Review of a 71-residue minibinder against a winged helix-turn-helix domain

The target is a winged helix-turn-helix domain-containing protein from Microbacterium, possibly one domain of a longer chain.

Target sequence: MPVYAVPSLSPEVERAINVLGANAARLAVLGFIARHPGSLVSEIAEGTGLAVGTVKIHVSALTALEVLDPDPAVSVPYADRRGRHTRYTARVDALTAHYRDLGKLLGLTK

Starting binder sequence: MTPDEKEDAILDAIEKDPVDPSSRPKTAEHLLFLIAEDDEEEGGGYSEEEVERMLKKVLRKLERRAEEAQQ

Folding the sequences together gives this model.
Amino acid sequence: MPVYAVPSLSPEVERAINVLGANAARLAVLGFIARHPGSLVSEIAEGTGLAVGTVKIHVSALTALEVLDPDPAVSVPYADRRGRHTRYTARVDALTAHYRDLGKLLGLTK
Amino acid sequence: MTPDEKEDAILDAIEKDPVDPSSRPKTAEHLLFLIAEDDEEEGGGYSEEEVERMLKKVLRKLERRAEEAQQ
């Protein structure tokens, strides 16, 4: 398998790209949740115009990247999640740190 | 859709997403839980044992694909 050249970006910048710069759909999902704390997947899909399956992928990735707080939390096993629907709140501190890392790359902040 | 087909659909969705490979196991776990949550309201949900079994299979398949990509 060919090895593609990887840009000499820091791990922090690469993570910020995965959160904020990966694609428009992910950013739309994240933006909706930031403006509507405690949103369900169905509410996010309706508000963004994205398919439910697409929203599920993005909230799952964003949760794994630790920029969303699901309720129930990630530590809750499936046995204790049954009969519940997960609601998402954005972690503003995490988002701010990622935004700052991208700003440093672009020379917008020190 | 059979459990095997759902597992493969999860893997395909994750591999198309430009998510850092190190976060794929947690992404897959949460995605499976979300899929199971929706199915419960419609009366066709999975038992705790079935979800655990599917998760183990998905995680094992992720590991195998990652090993193959390193060759």

The structures and outcomes below are all computed; they reflect predicted interface quality, and no experiment stands behind them.

The site centered on a helical stretch of the target, K56 to L65, with I57, S60, A61 and A64 offering small or greasy surface. Around it sat a basic rim (R26, K56, R81, R82) and two tyrosines, Y78 and Y88. The starting binder laid its helix 2 across this surface. Its L31 packed on K56 and I57, T27 on S60 and A61, and H30 on S60, T63, P70 and Y88, while its acids D17, E37, D38 and E40 paired with R26, R81, K56 and R82.

1. Due to P18D, the interaction is reinforced, by prediction, and the edit was carried forward. P18 sat in the binder's loop after helix 1, only grazing the target's N18, A22 and N23. D18 made no lasting contact of its own, though the neighboring D20 now packed on the target's N18. The contacts don't really explain the gain; an added negative charge facing a target with a basic rim may have helped.

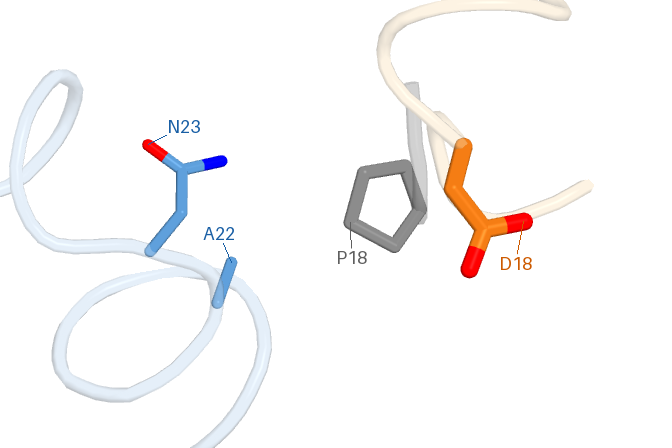
Close-up of P18D near the target's A22 and N23, with the old side chain in gray, the new one in orange and the target's residues in blue. In every panel, a dashed line is a polar contact in that particular model; some don't hold up in repeat predictions, and the text doesn't count them.

2. Here's my read on D38F/E41D: probably a large loss in predicted affinity, so the running best stood. Both positions are on the binder's helix 2. D38 had held a salt bridge with the target's K56, and E41 had hydrogen-bonded to H85 and packed on it. The mutant gave no pose reliable enough to read new contacts from. Phenylalanine cannot replace the charge pairing with K56, which is a likely reason, but the two edits were not separated.

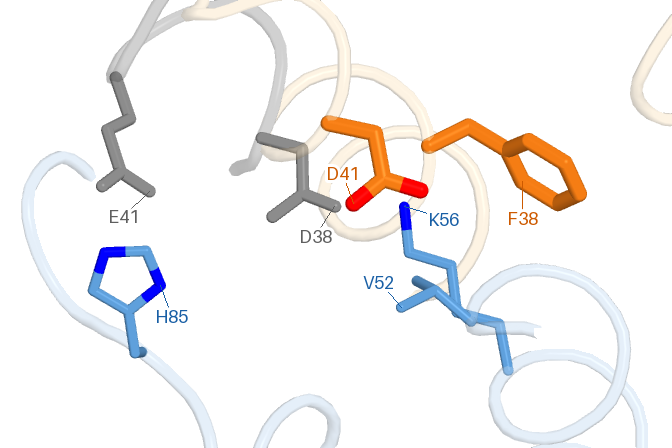
Close-up of D38F/E41D laid onto the earlier design's pose, with the target's V52, K56 and H85.

3. K26Y/T27H/V51M seems to diminish predicted affinity, and none of it was kept. On the binder's helix 2, Y26 reached T63 and V74 as well as the A64 that K26 had touched, and H27 added hydrogen bonds to S60 while still packing on S60 and A61. On helix 3, M51 packed on Y78 as V51 had. Elsewhere, L31 lost its backbone hydrogen bond to S60, and D17 and D20 lost their packing on I57 and N18. Those losses may have outweighed the new contacts; no single edit can be blamed.

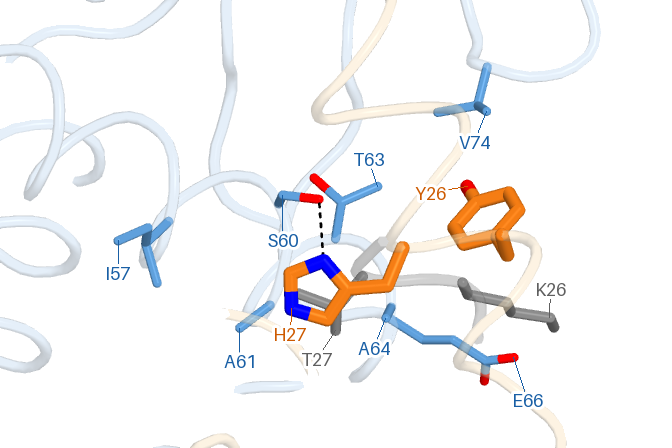
Close-up of K26Y and T27H, with the target's I57, S60, A61, T63, A64, E66 and V74.

4. The K26A/A36I variant's engagement with the target likely intensifies, according to the model, and both edits joined the running best. Both residues are on the binder's helix 2. A26 still packed on the target's A64, with a small apolar side chain in place of a long charged one. I36 still packed on Y78, now with more greasy bulk, which plausibly suits an aromatic ring. The backbone of Y46 also picked up a hydrogen bond to R82. The edits came together, so the credit is shared.

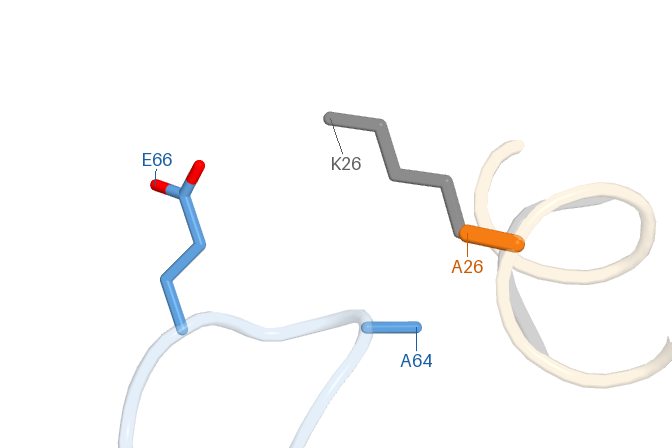
Close-up of K26A, with the target's A64 and E66.

5. Honestly, the T27Q/H30R/Y46F mutant looks like a big step backward in the predictions, and the running best was unchanged. H30, mid-helix 2, had packed on the target's S60, T63, P70 and Y88 and hydrogen-bonded to Y88. R30 kept S60 and T63, gained V74, lost P70 and Y88, and put a positive charge close to R81. That repulsion is a likely contributor. Q27 still packed on S60 and A61, and F46 kept the backbone hydrogen bond to R82, so the contacts say little against either.

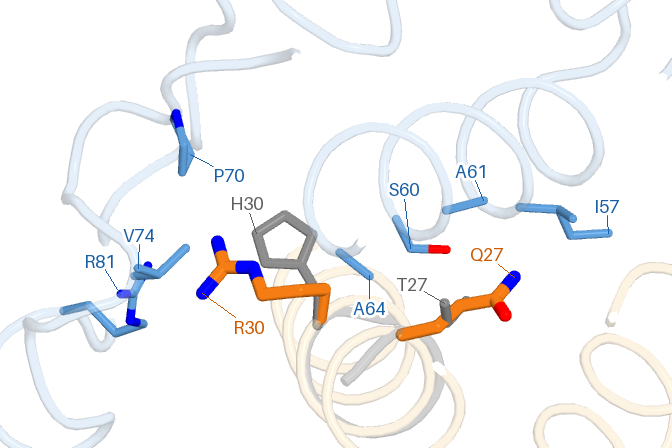
Close-up of T27Q and H30R, with the target's I57, S60, A61, A64, P70, V74 and R81.

6. Due to L34E, the interaction is undermined, on the model's account, and leucine stayed. L34, on the binder's helix 2, had packed on the target's K56. E34 packed there too, and added packing and a hydrogen bond at Y88. An acid beside a lysine ought to be welcome, so the contacts don't explain this loss.

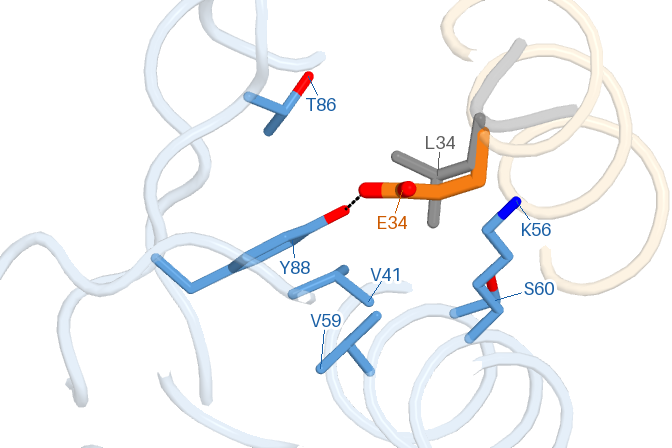
Close-up of L34E, with the target's V41, K56, V59, S60, T86 and Y88.

7. Here's my read on D20F/L31F/F33M: probably a loss in predicted affinity, and the running best carried on without them. In the loop before helix 2, D20 had hydrogen-bonded to the target's N18; F20 packed on E14, R15, N18 and L65 instead. F31 kept all of L31's contacts with K56, I57 and S60. M33 still packed on Y78 but let go of R81, while the binder's E37 gained a salt bridge there and Y46 a backbone hydrogen bond to Y78. Losing an aromatic ring against R81 may have cost something, though the three edits can't be untangled.

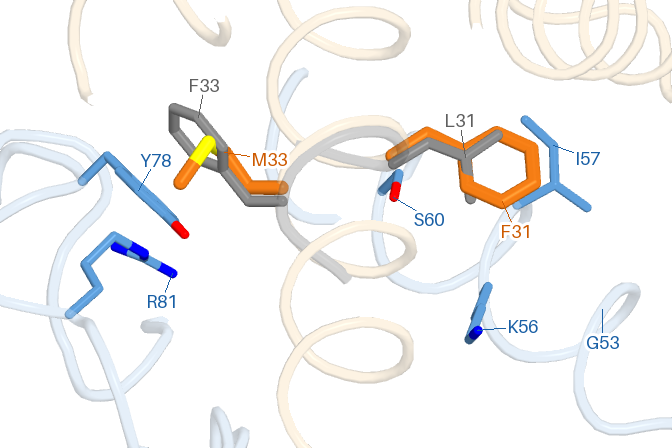
Close-up of L31F and F33M, with the target's G53, K56, I57, S60, Y78 and R81.

8. I14N/L34F/E37S seems to diminish predicted affinity severely, and all three were dropped. I14, on the binder's helix 1, had only brushed the target's I57. L34 had packed on K56, and E37 had packed on H85 and hydrogen-bonded to T86, through both its backbone and its side chain. The modelled placement was too uncertain to show what replaced these. Serine gives up the acid's charge near a basic rim, one possible reason among three edits.

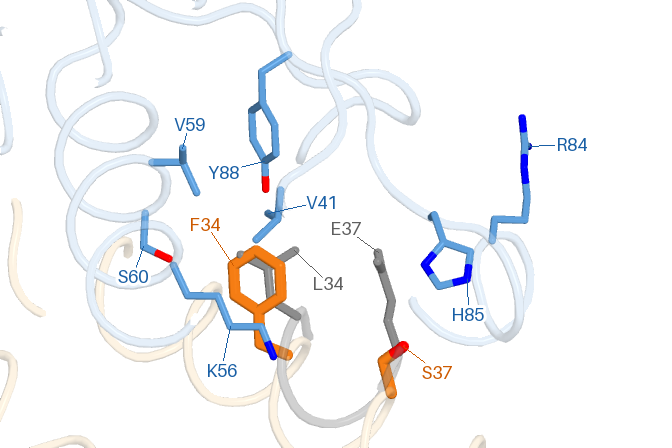
Close-up of L34F and E37S, with the target's V41, K56, V59, S60, R84, H85 and Y88.

9. The A26F/L31D/E37S variant's engagement with the target likely fades, and by a wide margin in the predictions; the running best held. All three positions are on the binder's helix 2. A26 had packed on the target's A64, L31 on K56 and I57, and E37 on H85, with hydrogen bonds to T86. Again no dependable pose emerged. A charged D31 is a poor match for greasy I57, which may be part of the story, but the edits were tried only as a set.

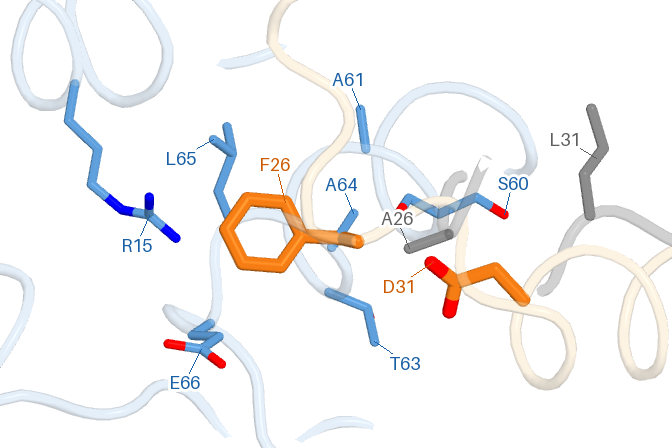
Close-up of A26F and L31D laid onto the earlier design's pose, with the target's R15, S60, A61, T63, A64, L65 and E66.

10. Honestly, the H30R mutant looks like a step backward in the predictions, and histidine was kept. This was the histidine swap on its own. As before, R30 traded packing on the target's P70 and Y88, and the hydrogen bond to Y88, for contact with V74, and sat near the like-charged R81. Charge repulsion and the lost Y88 contact are the likely reasons. The drop was smaller than when T27Q and Y46F came along.

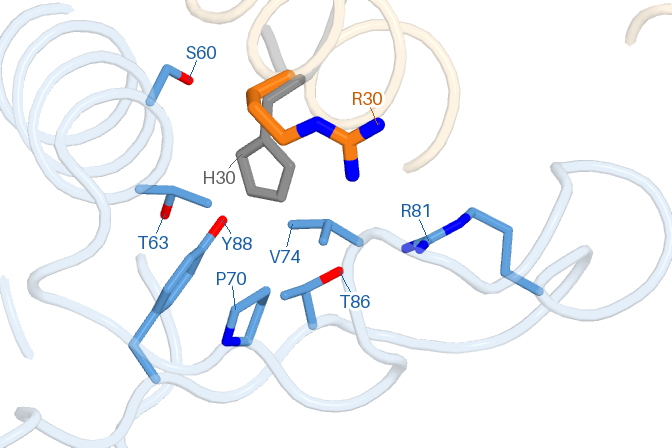
Close-up of H30R, with the target's S60, T63, P70, V74, R81, T86 and Y88.

11. Due to S23Y/T27Q, the interaction is undermined, as modelled, and neither edit was kept. At the start of the binder's helix 2, S23 had only skimmed the target's A64 and L65; Y23 packed firmly on both. Q27 held S60 and A61 and added a hydrogen bond to the backbone of I57. D20 also gained a backbone hydrogen bond to N18, but L31 lost its own to S60. That loss may matter, yet the contacts as a whole don't settle it.

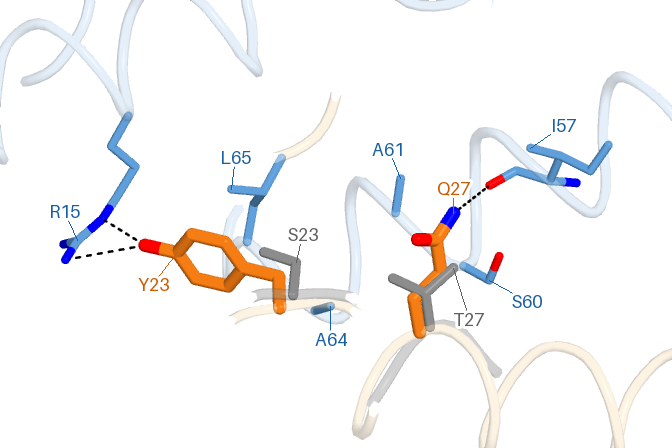
Close-up of S23Y and T27Q, with the target's R15, I57, S60, A61, A64 and L65.

12. Here's my read on S23P/E41R: probably a large loss in predicted affinity, and the running best remained. P23 packed on the target's A64 and L65, more than S23 had managed, and R41 still packed on H85 as E41 had. V19 gained packing on A22, while D17 lost I57. The contacts don't account for so large a drop. Swapping an acid for a base against a basic rim is a plausible factor, but the proline was never tested apart from it.

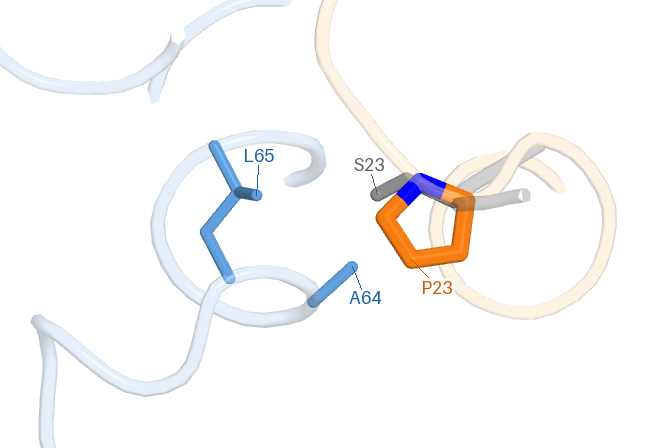
Close-up of S23P, with the target's A64 and L65.

13. D17E/E37D/E41D seems to enhance predicted affinity, and all three edits were carried forward. At the end of the binder's helix 1, D17 had a salt bridge with the target's R26 and packed on I57. E17 packed on I57 and H58, hydrogen-bonded to N23 and H58, and made backbone hydrogen bonds to N23 and R26. D37 swapped H85 and T86 for a hydrogen bond to Y78, and D41 only skimmed H85. V19 now packed on A61 and S23 on L65. The longer acid's wider reach at position 17 may have helped, but the credit can't be divided. E41D, seen earlier beside D38F, is evidently tolerable in this company.

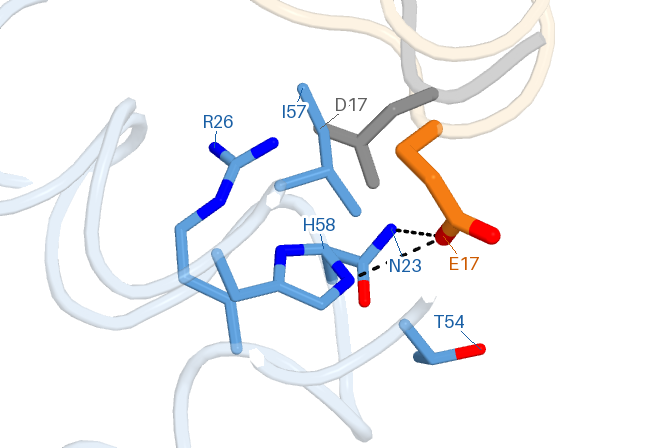
Close-up of D17E, with the target's N23, R26, T54, I57 and H58.

14. The T27Q/L34E/D37E variant's engagement with the target likely fades, and heavily, in the model; the running best was kept. Q27 hydrogen-bonded to the target's S60 and packed on S60, A61 and A64. E34 again touched K56 and Y88, with hydrogen bonds to both, the one to K56 from its backbone. E37 returned to H85 and T86 and gave up Y78. E17 gained a salt bridge with R26 but lost its backbone hydrogen bond to N23 and its bond to H58. L34E had already looked harmful alone, though less so; the contacts don't explain the extra damage.

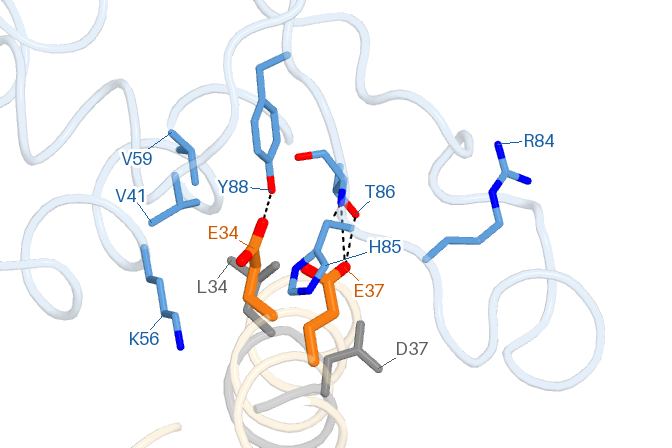
Close-up of L34E and D37E, with the target's V41, K56, V59, R84, H85, T86 and Y88.

15. Honestly, the I10V/S23Y mutant looks like a wash in the predictions, and the running best was left as it was. I10, on the binder's helix 1, had no steady contact with the target, and nor did V10. Y23 hydrogen-bonded to the target's N18 and R26 and packed on N18, A61, A64 and L65. Against that, E17 lost its backbone hydrogen bonds to N23 and R26, and V19 lost A61. The gains and losses may simply have canceled.

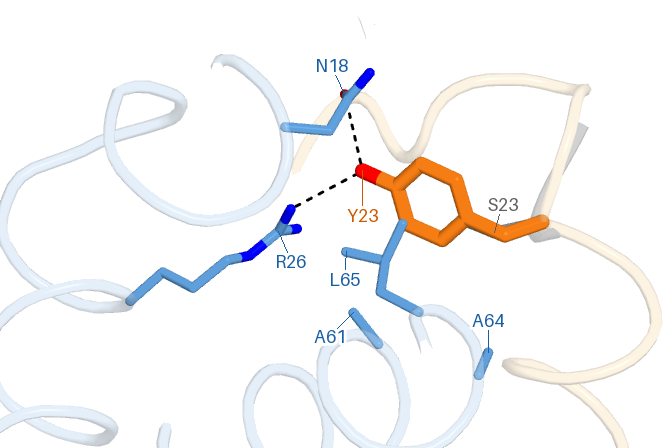
Close-up of S23Y, with the target's N18, R26, A61, A64 and L65.

16. Due to T27Q/D37E, the interaction is badly undermined, according to the predictions, and neither edit was kept. Q27 hydrogen-bonded to the target's S60 but no longer packed on A61. E37 regained H85 and T86 and lost its hydrogen bond to Y78. E17 picked up a salt bridge with R26 while losing its hydrogen bonds to N23 and its backbone one to R26. So the large drop did not need L34E, though which of these two edits drove it stays open.

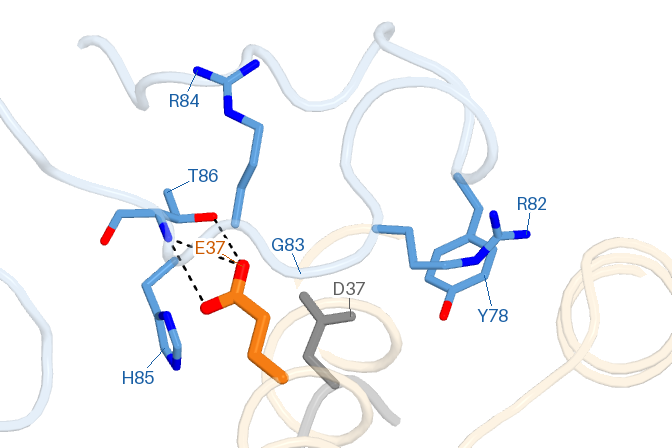
Close-up of D37E, with the target's Y78, R82, G83, R84, H85 and T86.

The overall best was therefore the mutant from paragraph 13, which differs from the start by D17E/P18D/K26A/A36I/E37D/E41D. It is predicted to be far better than the starting design, with a confidently modelled interface.

Final binder sequence: MTPDEKEDAILDAIEKEDVDPSSRPATAEHLLFLIIDDDEDEGGGYSEEEVERMLKKVLRKLERRAEEAQQ

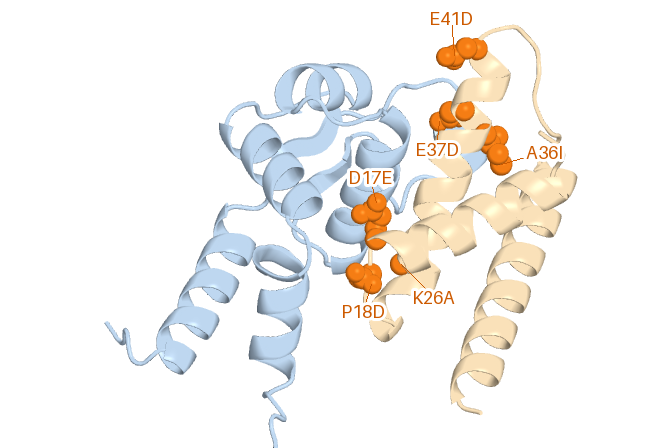
The whole final complex, with the target in pale blue, the binder in pale orange and the side chains that differ from the start as orange spheres.

What this target wants from a binder, as far as the predictions favor anything, is a greasy helix with acids around it. The firmest lessons come from edits tried alone: aspartate over proline at binder position 18, histidine over arginine at 30, and leucine over glutamate at 34. H30 meets the target's S60, P70 and Y88, and a positive charge there sits too near R81.

The rest is less certain, because the edits came in groups. Position 26, against A64, favored small alanine; tyrosine and phenylalanine appeared only in losing sets. Leucine at 31 and phenylalanine at 33 are worth keeping against I57, K56, Y78 and R81, and isoleucine at 36 suits Y78. Threonine at 27 looks best left alone beside S60 and A61, since glutamine there featured only in losing sets, despite making reasonable contacts. Position 23 seems to tolerate tyrosine.

Acids belong near the basic rim: glutamate at 17 by R26 and H58, aspartate at 38 by K56, and glutamate at 40 by R82. Position 37 favored aspartate, with serine found only in heavy losses. Avoid adding positive charge near R81 and R82, or trading away the acid that pairs with K56. And don't judge an edit by its new contacts alone: L34E gained some and was still predicted to be worse.